Editing a minibinder against a bacterial GNAT family acetyltransferase

Target acetyltransferase sequence: MHTSSQRGAYRISTDPQQLDLAAVHAYLAQSYWSPGVARERVERAAANSLCFGLFHGAQQVGFARVVTDKTTFAYLADVYILEAYRGQGLSKWLMQTILAHPDLQGLRRFMLATRDAHSLYAQFGFTALANPGRLMEMHRPAA

Starting binder sequence, 78 residues: GGSSEDEAALEALRRRLTRRFLAADKRFNRVLARQSDEKVIARIDRLFTKLIRLNNQRDYPELAEALQQFNDEADAVQ

The site combines the target's helical residues Lys92, Trp93, Gln96, Leu99, Ala100, Gln123 and Phe124 with a strand running from Ser5 to Arg7 and loop residues including Pro102, Gln105 and Gly125. The binder meets it with its first two helices. All structures and binding changes here are computed, not measured. Each variant edits the parent sequence, the best binder so far, and is compared with it.

1. What happens on changing aspartate 25 to asparagine and asparagine 71 to glutamate? Prediction: a gain in binding, and this variant becomes the parent sequence. Binder residue 25, in helix 1, rests against target Ala100 before and after, while residue 71, in helix 3, makes no steady contact. A neutral amide may suit that nonpolar neighbour better than a charge, but the edits are not tested separately. Binder Thr49 also loses its hydrogen bond to target Lys92.

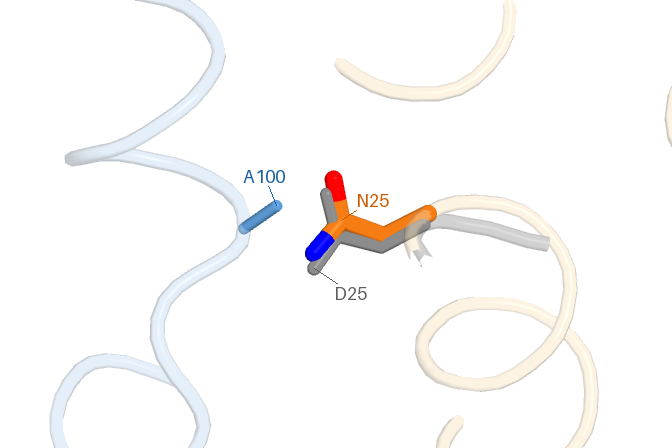
Aspartate 25 to asparagine beside target Ala100, with the old side chain gray, the new one orange and target residues blue. Only one of the repeated predictions is pictured each time, with dashes for its possible hydrogen bonds; some don't hold up in repeat predictions, and the text doesn't count them.

2. How does the binder fare with threonine 49 to alanine and asparagine 55 to serine? Prediction: a large loss. In the parent, these helix 2 residues hydrogen-bond to target Gln96 and Gln105 respectively, and Thr49 also touches target Lys92, Gln123 and Phe124. Shorter side chains may not reach those partners, but the variant has no reliable placement, so its contacts are unknown.

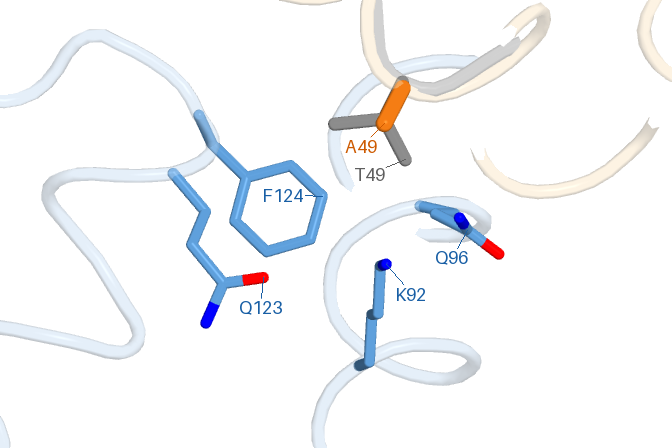
Threonine 49 to alanine, with target Lys92, Gln96, Gln123 and Phe124.

3. What about asparagine 29 to phenylalanine with arginine 53 to lysine? Prediction: binding weakens sharply. In helix 1, residue 29 trades a hydrogen bond to target Ser5 for packing against Ser5, Trp93, Thr97 and Ala100. In helix 2, Lys53 keeps target Phe124 and adds Gly125. Binder Phe21 loses target Ala100 and binder Leu22 loses target Gln105, so the new ring may displace helix 1.

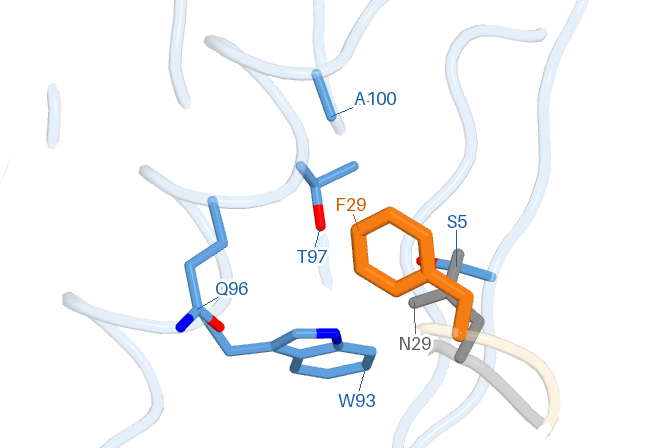
Asparagine 29 to phenylalanine, with target Ser5, Trp93, Gln96, Thr97 and Ala100.

4. Do lysine 39 to arginine and alanine 42 to aspartate matter? Prediction: essentially no change, so the parent stays. Neither helix 2 position steadily touches the target before or after, which probably explains why the added charge is tolerated.

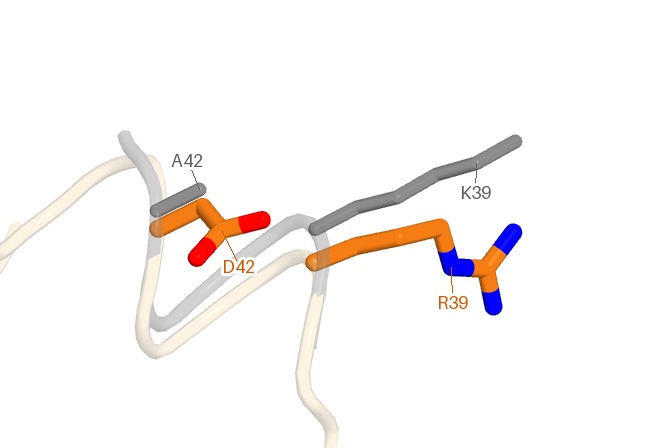
Lysine 39 to arginine and alanine 42 to aspartate, with no target residue close enough to draw.

5. What follows from aspartate 45 to glutamine and isoleucine 52 to tyrosine? Prediction: much weaker binding. In the parent's helix 2, Asp45 forms a salt bridge with target Lys92 and a hydrogen bond to Gln96, while Ile52 nestles against target Gln96, Leu99 and Phe124. Removing the charge or crowding that patch could each be costly, but the variant's position on the target is too uncertain to say.

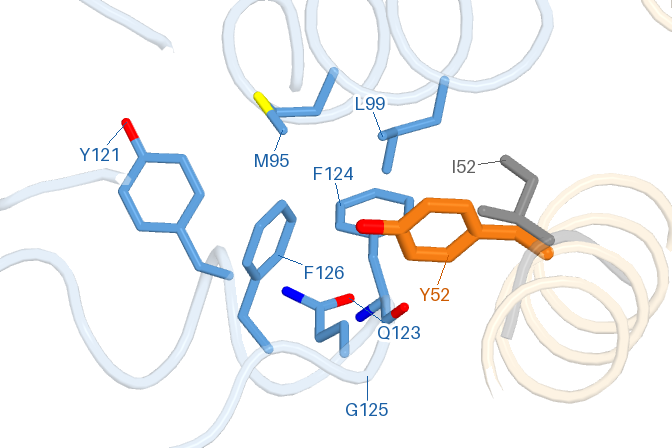
Isoleucine 52 to tyrosine, overlaid on the parent's pose, with target residues including Leu99, Gln123 and Phe124.

6. What do serine 36 to threonine and proline 61 to glutamate do? Prediction: binding strengthens, and both edits carry forward. Neither the loop position 36 nor the helix 3 position 61 makes steady target contact, and binder Asn56 and Arg58 lose hydrogen bonds to the target backbone. The contacts do not explain this result.

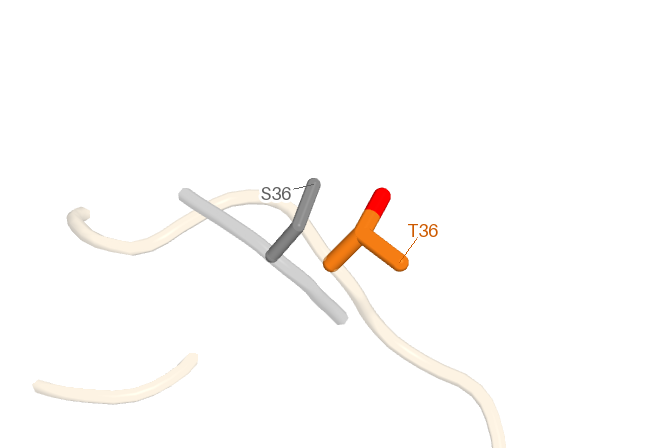
Serine 36 to threonine, with no target residue near enough to show.

7. How about leucine 22 to valine with arginine 53 to lysine? Prediction: a loss. Val22, in helix 1, still touches target Pro102 and Gln105. Lys53 stays against target Phe124 and Gly125 but lacks the hydrogen bond to the Gln123 backbone that arginine makes in this parent. That bond or leucine's longer reach may matter.

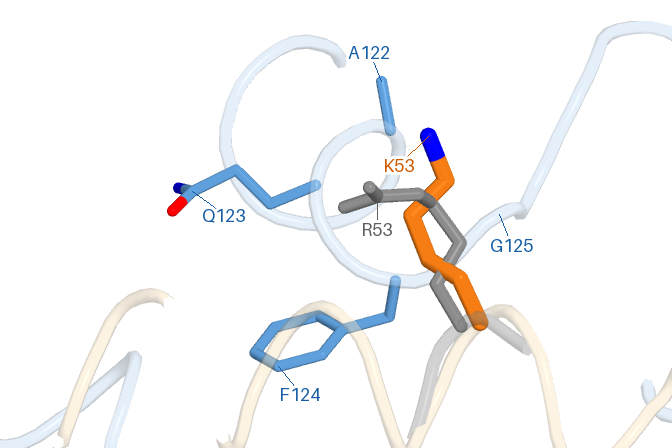
Arginine 53 to lysine, with target Ala122, Gln123, Phe124 and Gly125.

8. What comes of phenylalanine 28 to tyrosine and phenylalanine 48 to tyrosine? Prediction: a steep loss. Both rings, in helices 1 and 2 respectively, still lie against target Gln96, and Tyr28 adds a hydrogen bond to it. However, Tyr48 loses target Ala100, and binder Leu32 loses target Trp93. The hydroxyls may be hard to accommodate in this packing.

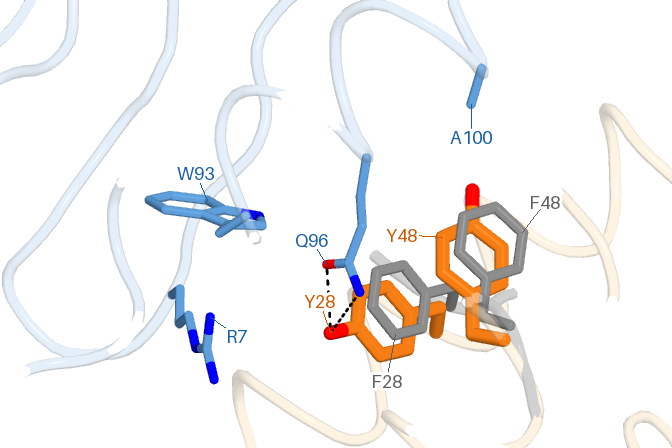
Phenylalanine 28 to tyrosine and phenylalanine 48 to tyrosine, with target Arg7, Trp93, Gln96 and Ala100.

9. And leucine 22 to phenylalanine with asparagine 29 to serine? Prediction: binding weakens greatly. Phe22 keeps target Pro102 and Gln105, but binder Thr18 and Phe21 lose Gln105. Ser29 only grazes target Ser5 and Gln6, without asparagine's hydrogen bond. Both replacements at 29 drop that bond, suggesting it matters, though neither is tested alone.

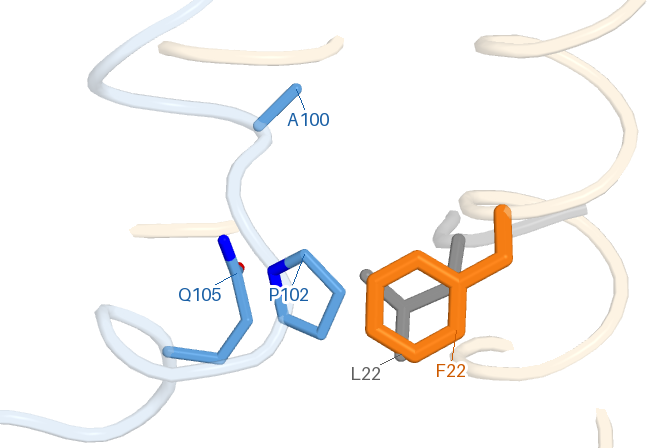
Leucine 22 to phenylalanine, with target Ala100, Pro102 and Gln105.

10. What is the effect of isoleucine 52 to leucine and arginine 53 to isoleucine? Prediction: weaker binding. Leu52 keeps the old contacts and adds target Ala100. Ile53 retains target Phe124 but gives up Gly125 and the Gln123 backbone bond, while binder Thr49 slips off target Lys92 and Gln123. A short, branched side chain may lack the reach needed at 53.

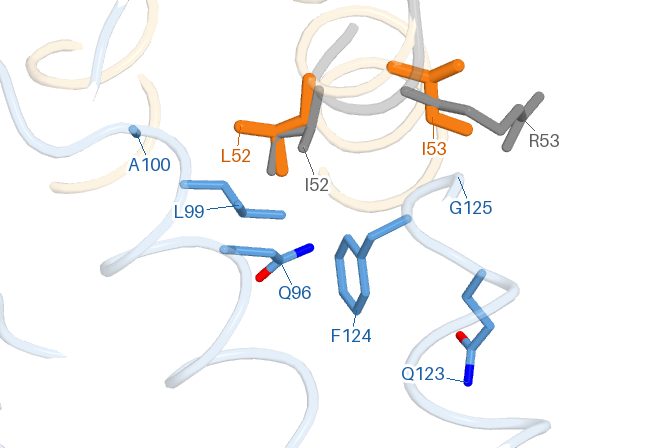
Isoleucine 52 to leucine and arginine 53 to isoleucine, with target Gln96, Leu99, Ala100, Gln123, Phe124 and Gly125.

11. Where do leucine 32 to glutamine and alanine 33 to serine lead? Prediction: a gain, giving a new parent sequence. Near the end of helix 1, Gln32 keeps target Arg7 but leaves Trp93. Residue 33 goes from simply touching target Gln6 to hydrogen-bonding with its backbone. Polar side chains plausibly suit this polar strand, though either edit could be responsible.

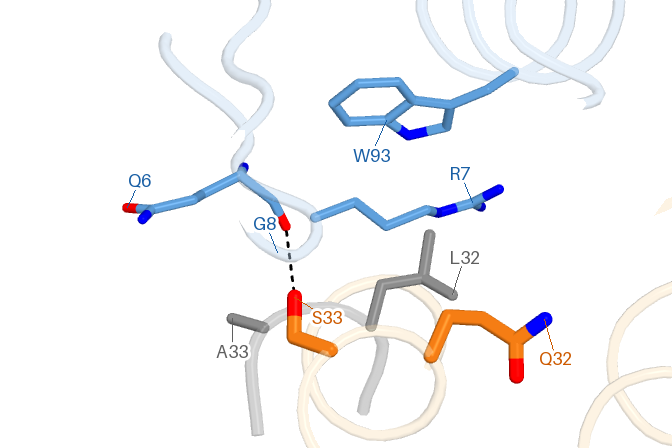
Leucine 32 to glutamine and alanine 33 to serine, with target Gln6, Arg7, Gly8 and Trp93.

12. What of threonine 18 to isoleucine and lysine 26 to glutamate? Prediction: binding holds about level, and the parent stays. In helix 1, Ile18 touches target Gln105 as threonine does, so the hydroxyl seems dispensable. Residue 26 makes no steady contact with either charge.

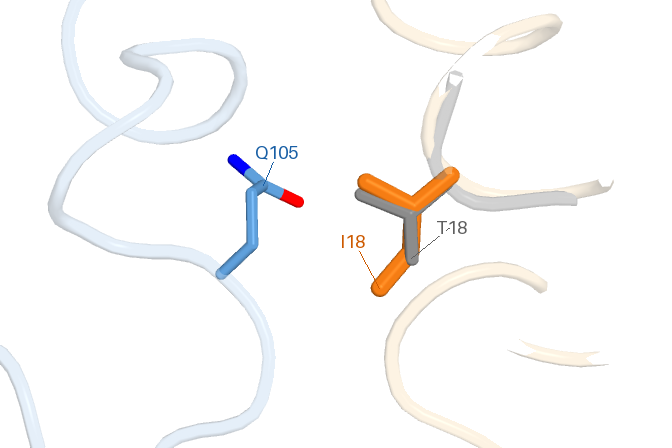
Threonine 18 to isoleucine, beside target Gln105.

13. What results from phenylalanine 21 to leucine with alanine 42 to aspartate? Prediction: a loss. Phe21, in helix 1, lies against target Ala100 and Gln105, whereas leucine only brushes Gln105. Asp42 again makes no steady contact and is tolerated in variant 4, so the missing ring is the likelier cause, despite new backbone hydrogen bonds from binder Asn56 and Arg58.

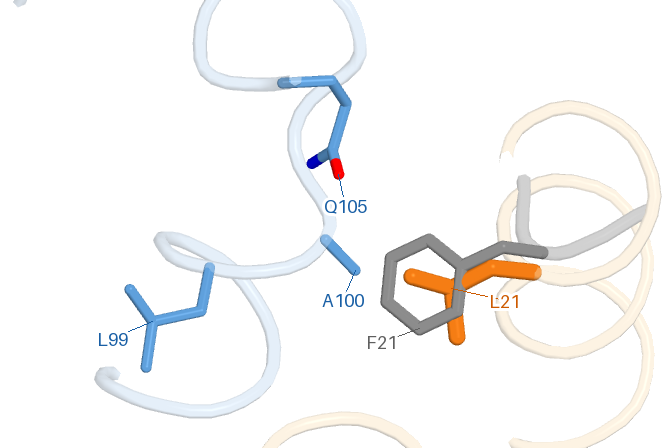
Phenylalanine 21 to leucine, with target Leu99, Ala100 and Gln105.

14. Do serine 4 to glycine and arginine 46 to aspartate shift binding? Prediction: no appreciable change, and neither is kept. Residue 4, in helix 1, stays clear of the target. In helix 2, Asp46 gains only a glancing contact with target Lys92, apparently too little for their opposite charges to help.

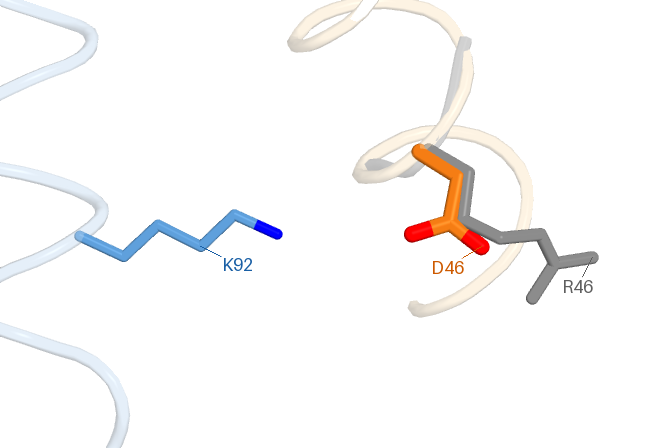
Arginine 46 to aspartate, near target Lys92.

15. How do aspartate 6 to serine and glutamine 78 to glutamate compare? Prediction: about even with the parent, which stays. These positions, early in helix 1 and at the binder's tail, have no steady target contact in either form.

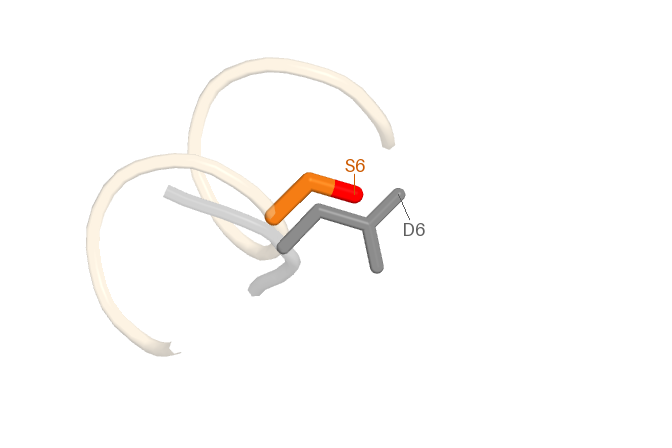
Aspartate 6 to serine, with no target residue within drawing range.

16. What happens with glutamate 7 to proline and arginine 58 to glycine? Prediction: binding is largely unchanged, so the parent remains. Neither helix 1 residue 7 nor loop residue 58 steadily contacts the target, before or after. The backbone bond Arg58 makes in the starting design is already absent from this parent.

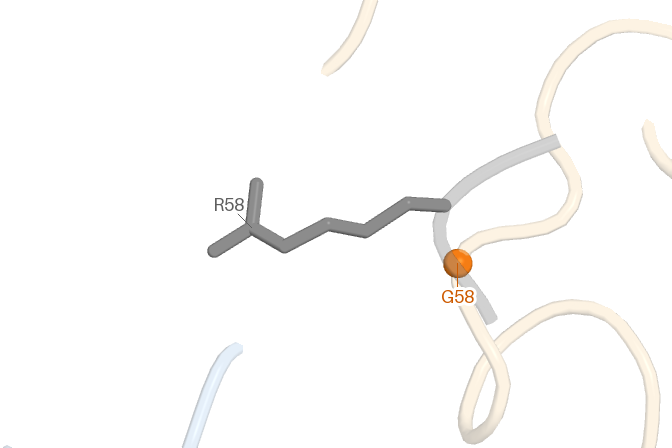
Arginine 58 to glycine, with no target residue close enough to show.

17. What about phenylalanine 48 to lysine and arginine 53 to methionine? Prediction: a large loss. Lys48 still touches target Gln96, while Met53 keeps target Phe124 but loses Gly125. Binder Phe28 leaves target Gln96, and binder Asn29 loses its bond to target Ser5. Putting a charge in place of the ring may unsettle how both helices sit, though methionine could contribute.

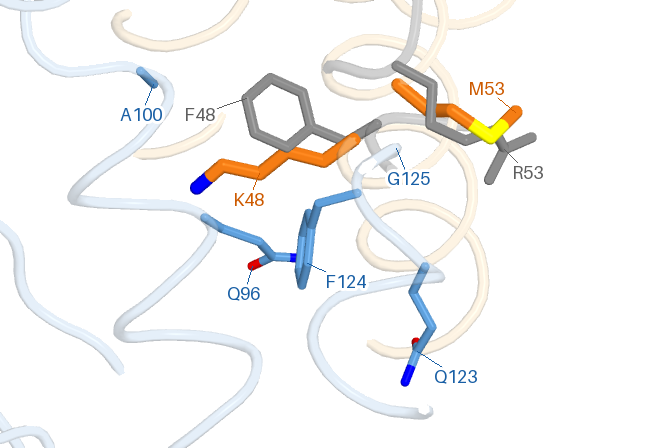
Phenylalanine 48 to lysine and arginine 53 to methionine, with target Gln96, Ala100, Gln123, Phe124 and Gly125.

The best design is variant 11, which includes the edits of variants 1 and 6. It is predicted to bind far more strongly than the starting design, with a confidently modelled interface.

Final binder sequence: GGSSEDEAALEALRRRLTRRFLAANKRFNRVQSRQTDEKVIARIDRLFTKLIRLNNQRDYEELAEALQQFEDEADAVQ

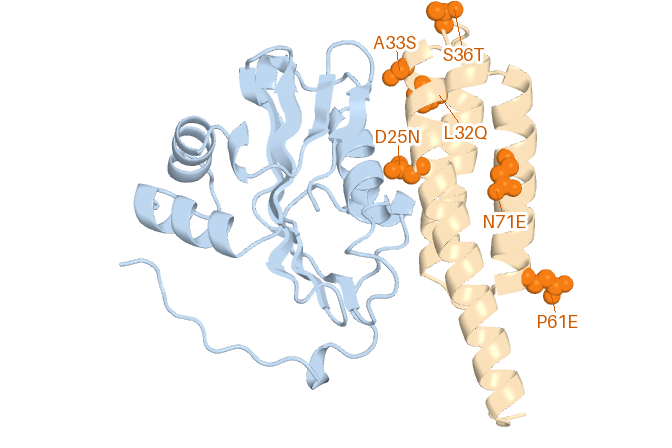
The final complex, with the target pale blue, the binder pale orange and side chains that differ from the start as orange spheres.

What does this target want from a binder? Since edits come in pairs, single-position preferences are inferences. The predictions favor a nonpolar centre: binder Phe28 and Phe48 against target Gln96, Ile52 against target Leu99 and Phe124, and Phe21 and Leu22 over target Ala100, Pro102 and Gln105.

Around it, they favor polar partners: binder Asp45 for target Lys92, Thr49 for Gln96, Asn55 for Gln105, and the long Arg53 beside Phe124 and Gly125. Along helix 1, they favor neutral Asn25 by target Ala100, with binder Asn29, Gln32 and Ser33 facing the target strand.

They disfavor adding hydroxyls or charge to the central rings, shrinking residue 21, resizing residues 22 or 29, and replacing Ile52 or Arg53. Most edits away from the interface make little predicted difference, although Thr36 and Glu61 together bring an unexplained predicted gain.